# Reading a minibinder's interface with a DUF2750 protein

Target, a DUF2750 domain-containing protein: MMAIHLMADLESDKQRFITRARQSGKVWGLRWKEDGEDKWAYCLSNNTEGDDDLESDISVFVFWSDQAYARRHAVAEWAKYVATSIELDEFIEYWLSNMQEEGVLVGVNFNAELAGIELEPAVLAEALAG

Starting binder: QSAFRPVNDDQAGGRRRLTVFEPRRPTRAEAEAIIRRNEANLARARRAGDRRNAERFQTILRIYRSLLRKVIAELRRRARQ

Co-folded model of the target and the binder:
Amino acid sequence: MMAIHLMADLESDKQRFITRARQSGKVWGLRWKEDGEDKWAYCLSNNTEGDDDLESDISVFVFWSDQAYARRHAVAEWAKYVATSIELDEFIEYWLSNMQEEGVLVGVNFNAELAGIELEPAVLAEALAG
Amino acid sequence: QSAFRPVNDDQAGGRRRLTVFEPRRPTRAEAEAIIRRNEANLARARRAGDRRNAERFQTILRIYRSLLRKVIAELRRRARQ
């Protein structure tokens, strides 16, 4: 059914993220430097938006496996943001560990509607370290 | 202590959100504290029969124990210089 096909596509996007990040040694976020600070794009969790029972404005930090993929999302309100690489070992050791402690999620290879698999940072770190 | 500081931005749509983020490697003390907290969480989950959370805490522990080993190895390398 439509939901089953959507999940297969999103699972494929996640697997491509893991495969390509391990091959290239880097991942890509959207960054804007202002006032001497790096500002990074994030969104709210898609898994909670239909639930009226919401303590659950959970932040999702978004990353892509390829520069071109990240750059396509630098549109509209993110138009000033620059696709910026993060070394994979730094992503695992610094970024994902810090995100895990903040209780946020990581979205990987989100599509144009900002739909994609959301992972606990430690789970993604284990998959990437592999 | 937090690496994240939300920025007051226009949030009309999922794409518009920003945070100041300055990632850093946890210190040895921070990693040890995280490990101890998750060991306690794992023990609690096991006593409650909560298999899903027990698996979650085990994954977290594997990652942070690996990180702690790297932090200690770097400290020992620096102490030899």
């Amino acid at each position: 059914m439509m939901a089953i096909h959507l999940m297969a596509d999103l699972e494929s996007d996640k697997q491509r993220f893991i495969t390509r990040a391990r091959q290239s040694g880097k991942v890509w976020g959207l960054r804007w430097k202002e006032d001497g600070e790096d500002k990074w794009a994030y969104c709210l969790s898609n898994n909670t938006e239909g639930d009226d029972d919401l303590e659950s404005d959970i932040s999702v930090f978004v990353f892509w496996s390829d520069q071109a993929y990240a750059r396509r999302h630098a549109v509209a309100e993110w138009a000033k943001y620059v696709a910026t690489s993060i070394e994979l070992d730094e992503f695992i050791e610094y970024w994902l560990s810090n995100m895990q402690e903040e209780g946020v999620l990581v979205g990987v290879n989100f599509n144009a509607e900002l739909a994609g698999i959301e992972l606990e940072p430690a789970v993604l770190a284990e998959a990437l370290a592999g | 202590q937090s690496a994240f500081r939300p920025v007051n931005d226009d949030q009309a749509g999922g794409r518009r959100r920003l945070t100041v983020f300055e990632p850093r490697r946890p210190t040895r003390a921070e990693a040890e504290a995280i490990i101890r907290r998750n060991e306690a969480n794992l023990a609690r989950a096991r006593r409650a029969g909560d298999r899903r959370n027990a698996e979650r805490f085990q994954t977290i522990l594997r990652i942070y124990r690996s990180l702690l080993r790297k932090v200690i190895a770097e400290l020992r390398r620096r102490a030899r210089q």

The target's site includes a strand running from E37 to L44, a helical stretch from I92 to E102, and another helix around A122. The 81-residue binder meets it with two strands, two helices and their loops. All structures and binding outcomes here are predictions from modelled complexes, not measurements. Each variant mutates the running best, initially the starting binder, and is compared with it.

## 1. R17Y, A31L

Problem: Binder strand residue R17 pairs backbones with target Y42 and lies against Y42 and L44; A31, in the binder's first helix, has no lasting contact. Are R17Y and A31L predicted to strengthen or weaken binding?

Solution: Predicted to weaken it. No reliable pose emerges, and neither mutation can be blamed alone.

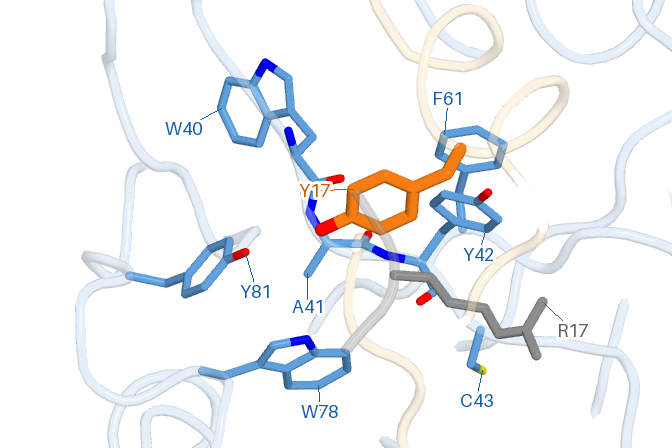
R17Y is overlaid near target W40, Y42 and W78, with the old side chain gray, the new orange and target residues blue. These views use one predicted model apiece and draw its polar contacts as dashes; some don't hold up in repeat predictions, and the text doesn't count them.

## 2. R16S, R17G, R62M

Problem: Binder strand residues R16 and R17 touch target E77 and Y42 respectively, while helical R62 salt-bridges target E126. How should R16S, R17G and R62M affect engagement?

Solution: Predicted engagement is weaker, with no dependable pose. Methionine cannot keep the salt bridge, and glycine may loosen the strand.

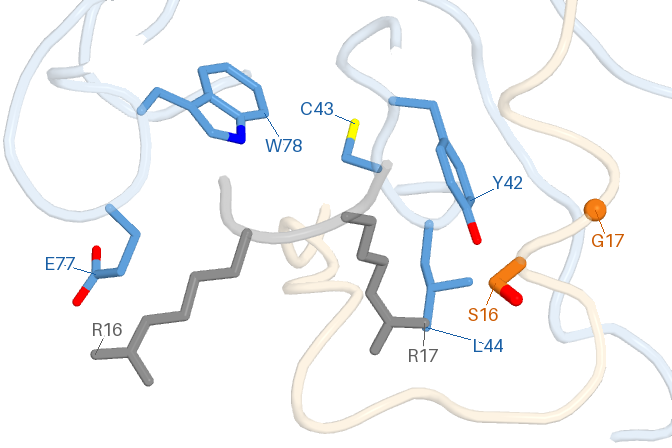
R16S and R17G are overlaid near target Y42, L44 and E77.

## 3. E22N

Problem: Binder loop residue E22 only grazes target N98. Hypothetically, would E22N make binding worse or better?

Solution: Probably worse, by prediction. The binder's placement is uncertain, and so slight a contact offers no explanation.

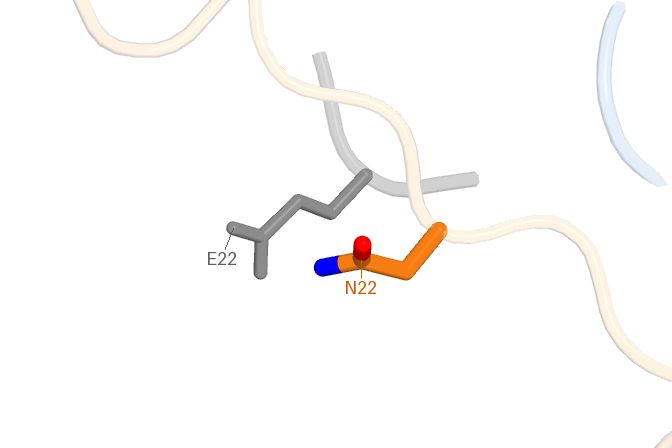
E22N is shown with no target residue close enough to draw.

## 4. V20E

Problem: V20, in the binder's second strand, rests against target E37. Is V20E predicted to strengthen or weaken binding?

Solution: Predicted to weaken it. There is no trustworthy pose, but repulsion from target E37 and D38 is a plausible cause.

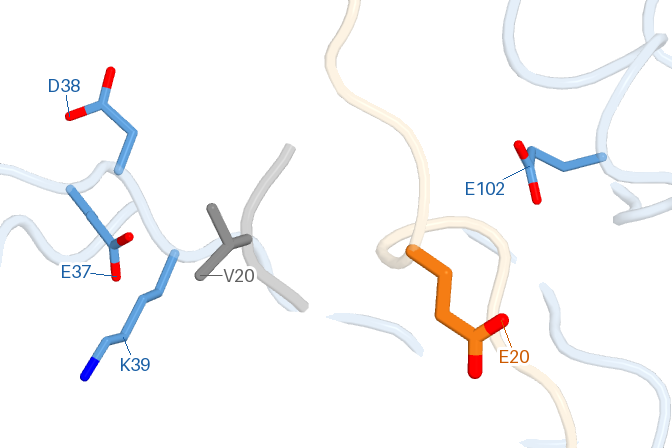
V20E is overlaid near target E37, D38 and K39.

## 5. F4Q, R37H

Problem: F4, in the binder's first strand, contacts target F61, M99 and E102; binder helix residue R37 salt-bridges target E101. What do F4Q and R37H do to engagement?

Solution: Computed engagement weakens, leaving the pose unresolved. Losing nonpolar packing, the charge pair or both could be responsible.

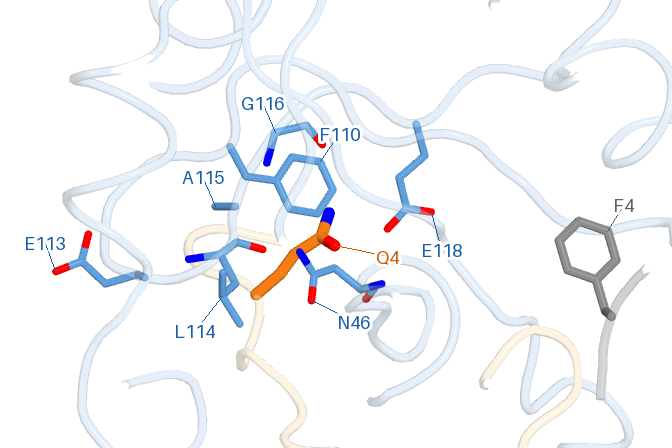
F4Q is overlaid with target N46, F110 and L114 drawn.

## 6. I63L

Problem: I63, in the binder's second helix, sits against target A125 and E126. Would I63L make binding worse or better?

Solution: Far better, by prediction, and this becomes the running best. Binder L63 contacts target S97 and A122. Leucine is the same size but branches farther from the backbone, which may suit both its own helix and the space between the target's helices.

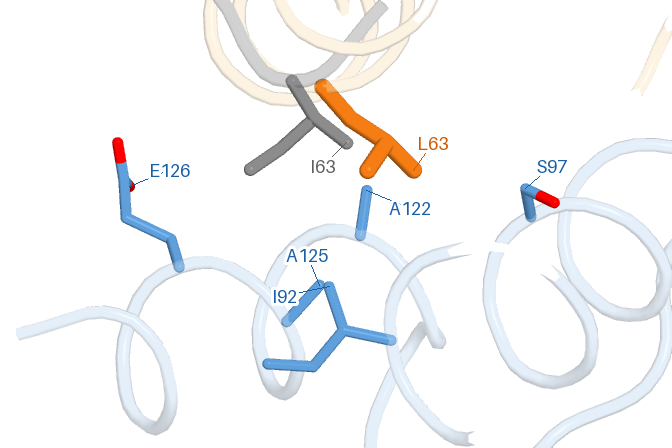
I63L is shown with target S97, A122, A125 and E126.

## 7. R16E, R52L, R56L

Problem: Binder R16 now pairs backbones with target Y42 and touches L44. In the binder's second helix, R52 has no stable partner and R56 salt-bridges target E120. Should R16E, R52L and R56L strengthen or weaken binding?

Solution: They are predicted to weaken it greatly. In a different pose, binder E16 skims target L114, and binder L56 meets target A129. Removing three positive charges probably suits this acidic target poorly.

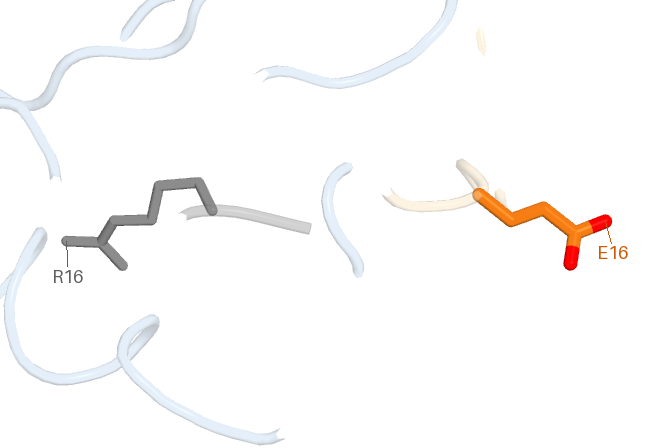
R16E is overlaid with no target residue close enough to draw.

## 8. R17I, F21W, R62L

Problem: On the binder's second strand, R17 brushes target W40, W78 and Y81, and F21 nestles against target W95, N98 and M99. Binder R62 salt-bridges target E126. What follows for engagement from R17I, F21W and R62L?

Solution: Much weaker predicted engagement, without a reliable pose. Tryptophan may overfill the phenylalanine's space, though the other mutations could matter as much.

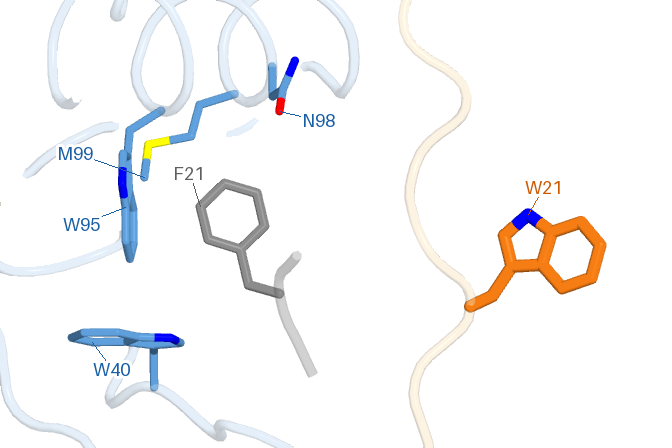
F21W is overlaid near target W40, W95, N98 and M99.

## 9. F21K

Problem: Binder F21 lies against target W95, N98 and M99. Hypothetically, would F21K alone make binding worse or better?

Solution: Far worse in the model. The binder docks differently, with its K21 against target M7. The original patch apparently needs a nonpolar partner, which charged lysine cannot supply.

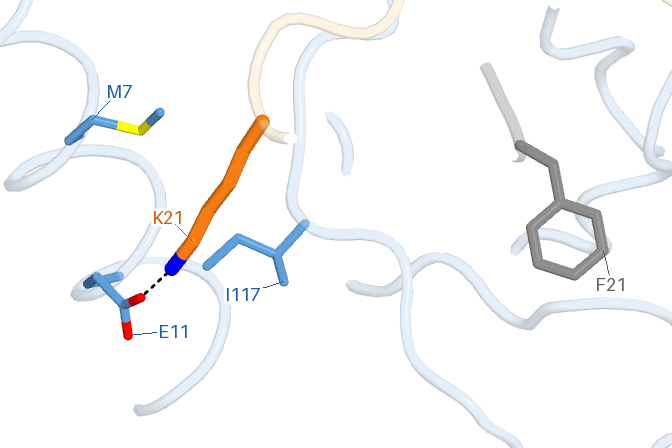
F21K is overlaid near target M7, E11 and I117.

## 10. A12G, R24M, L67R

Problem: In the binder's loops, A12 grazes target E77 and R24's backbone hydrogen-bonds to target N98. Binder helix residue L67 touches target E93. Are A12G, R24M and L67R predicted to strengthen or weaken binding?

Solution: Predicted to weaken it sharply, with no settled pose. Arginine near target E93 looks attractive, but leucine's packing may matter more; the three effects cannot be separated.

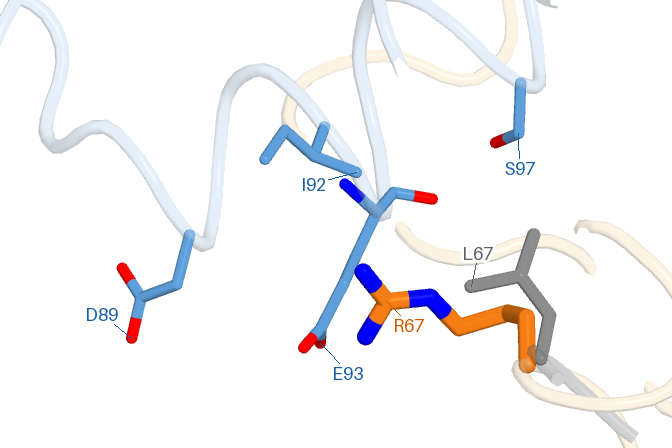
L67R is overlaid near target I92, E93 and S97.

## 11. T19G, Y64F

Problem: Binder strand residue T19 pairs backbones with target W40 and touches Y42 and F61. Binder helix residue Y64 contacts target S97 and Q100 and hydrogen-bonds to the S97 and E101 backbones. How should T19G and Y64F affect engagement?

Solution: Predicted engagement is stronger, and both carry forward. The pose shifts: binder G19 keeps the backbone bond, and F64 lies against target S97, Q100 and E101. Binder F21 gains backbone hydrogen bonds to target D38 and W40, though binder L18 leaves target W32. Glycine may let the strands settle closer, or losing the tyrosine hydroxyl may reseat the helix.

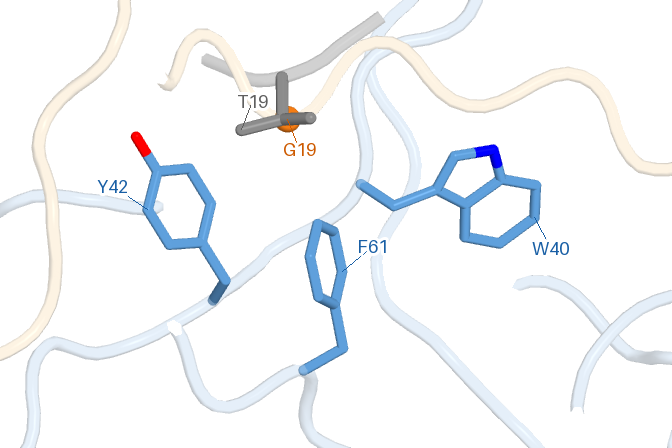
T19G is shown with target W40, Y42 and F61.

## 12. L18V, R37M, L67I

Problem: Binder strand residue L18 skims target K39 and Y42. On the binder's helices, R37 salt-bridges target E101 and L67 touches target E93. Would L18V, R37M and L67I make binding worse or better?

Solution: Better, by prediction, and all three join the running best. Binder V18 meets target Y81, M37 only brushes target E101, and I67 keeps target E93; binder P26 gains target S97. Valine's preference for strands may help, but its contribution is not isolated.

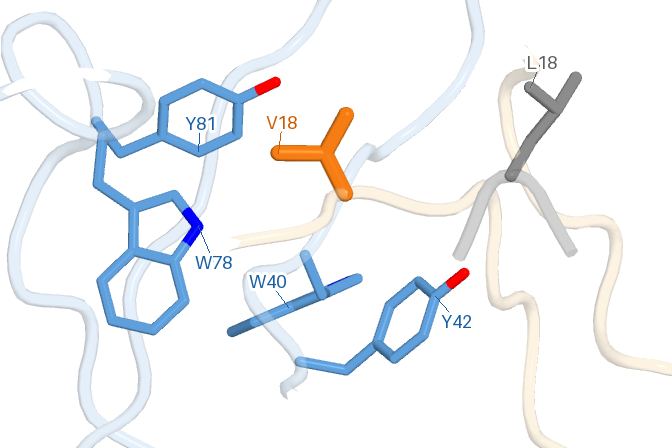
L18V is overlaid near target W40, Y42, W78 and Y81.

## 13. S2R, P6F, P23L

Problem: Binder S2 hydrogen-bonds to target E102, strand residue P6 grazes target Y42, and loop residue P23 rests on target Y94, W95 and N98. Should S2R, P6F and P23L strengthen or weaken binding?

Solution: They are predicted to weaken it greatly. In a shifted pose, binder R2 salt-bridges target E90 and F6 reaches target F61, E102 and V104. However, binder L23 has no steady contact, and F4 loses target Y42 and V104. The new ring may displace F4, or the loop may need proline's rigidity.

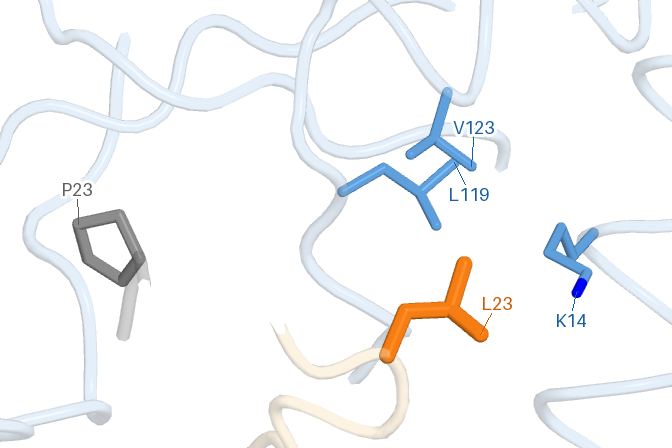
P23L is overlaid with target K14, L119 and V123 drawn.

## 14. F4W, L63K

Problem: Binder F4 contacts target Y42, S59, F61, E102 and V104, while binder L63 meets target A122 and A125. What do F4W and L63K mean for engagement?

Solution: Much weaker computed engagement, with no credible pose. Lysine probably fits poorly against two alanines, and tryptophan may be too bulky.

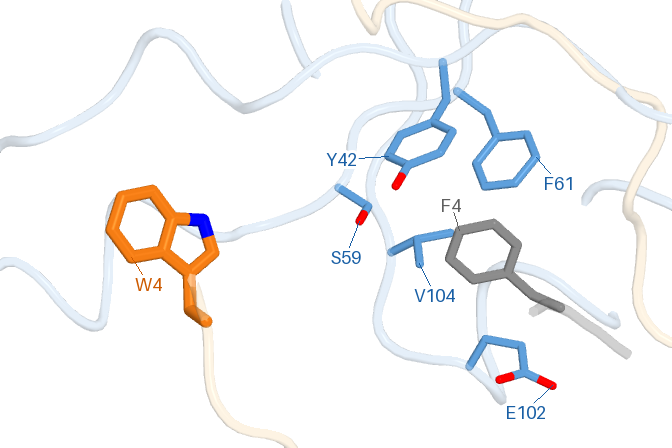
F4W is overlaid near target Y42, F61 and V104.

## 15. F4V

Problem: Binder F4 spans that same patch around target F61. Hypothetically, would the smaller side chain of F4V make binding worse or better?

Solution: Neither, by prediction, so the running best keeps F4. Valine retains target F61 and E102, while binder F21 loses target F61 and binder P23 loses target N98. A modest nonpolar group seems sufficient.

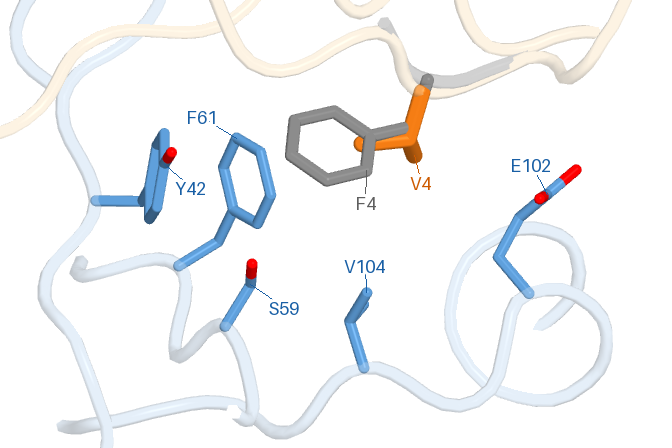
F4V is shown with target F61, E102 and V104.

## 16. P6V, V20N

Problem: On the binder's strands, P6 lightly touches target Y42, and V20 lies against target E37 and K39. Are P6V and V20N predicted to strengthen or weaken binding?

Solution: Neither; predicted binding stays about the same, and the running best stands. Binder V6 still grazes target Y42, and binder N20 hydrogen-bonds to target E37, perhaps offsetting packing lost at binder V7 and P23. Unlike glutamate, asparagine brings no repelling charge.

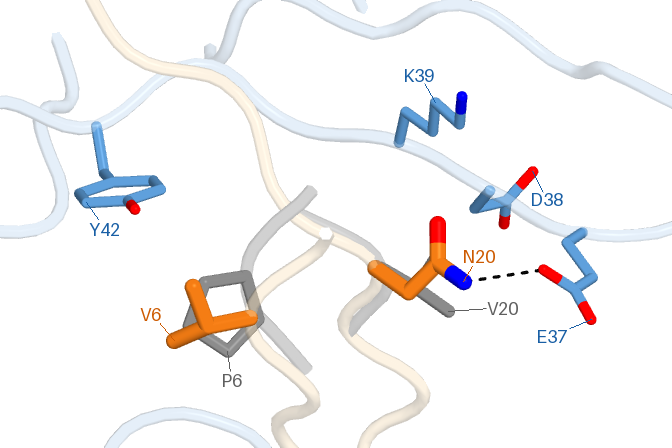
V20N and P6V are shown with target E37, K39 and Y42.

## 17. R16Y

Problem: Binder strand residue R16 now lies against target E77, W78 and L114. What consequence should R16Y have for engagement?

Solution: Essentially no predicted change, so R16 stays. Tyrosine keeps those partners and adds target V75 and A76, but extra packing may merely compensate for losing a positive charge beside E77.

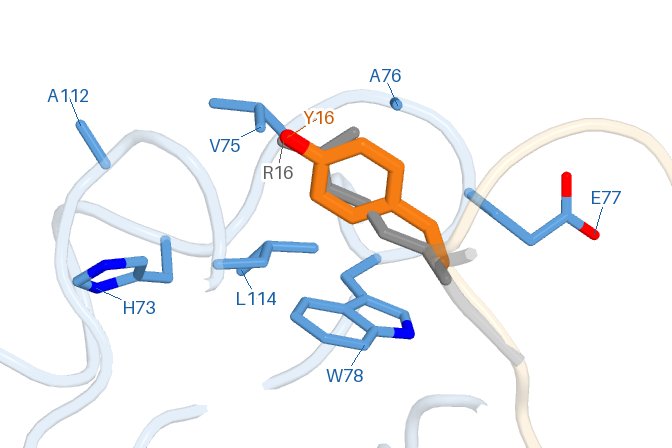
R16Y is shown with target V75, A76, E77, W78 and L114.

## What the target wants

Variant 12 is the overall best, carrying L18V, T19G, R37M, I63L, Y64F and L67I, and is predicted to bind far better than the start.

Final binder: QSAFRPVNDDQAGGRRRVGVFEPRRPTRAEAEAIIRMNEANLARARRAGDRRNAERFQTILRLFRSILRKVIAELRRRARQ

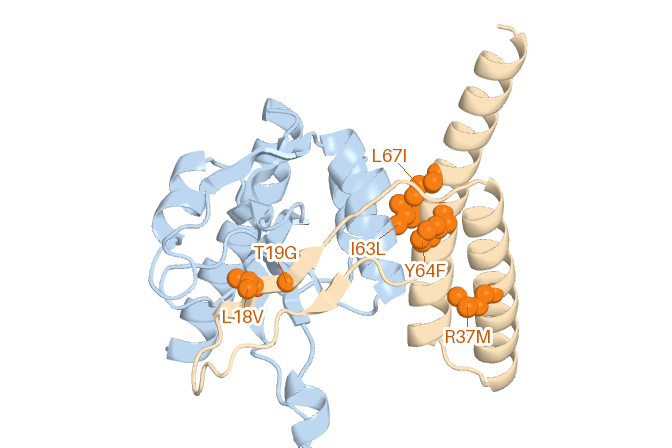
The final complex shows the target pale blue, the binder pale orange and side chains differing from the start as orange spheres.

The predictions favor a binder strand whose positions 17, 19 and 21 pair backbones with target Y42, W40 and D38, with phenylalanine at 21 against target W95 and M99. On the binder's second helix they favor leucine at 63, facing target A122 and A125, the only gain traced to one mutation. Binder G19 with F64, and V18 with M37 and I67, are favored as groups.

Around this core, binder R5, R25, R56, R62 and K70 form salt bridges with target glutamates. The models tolerate valine at binder position 4, tyrosine at 16 and, alongside P6V, asparagine at 20. They disfavor glutamate at 20, lysine at 21 and probably asparagine at 22. Less directly, combined mutations argue against charging positions 63 or 67, enlarging the rings at 4 or 21, replacing P23, or removing the arginines at 17, 56 and 62.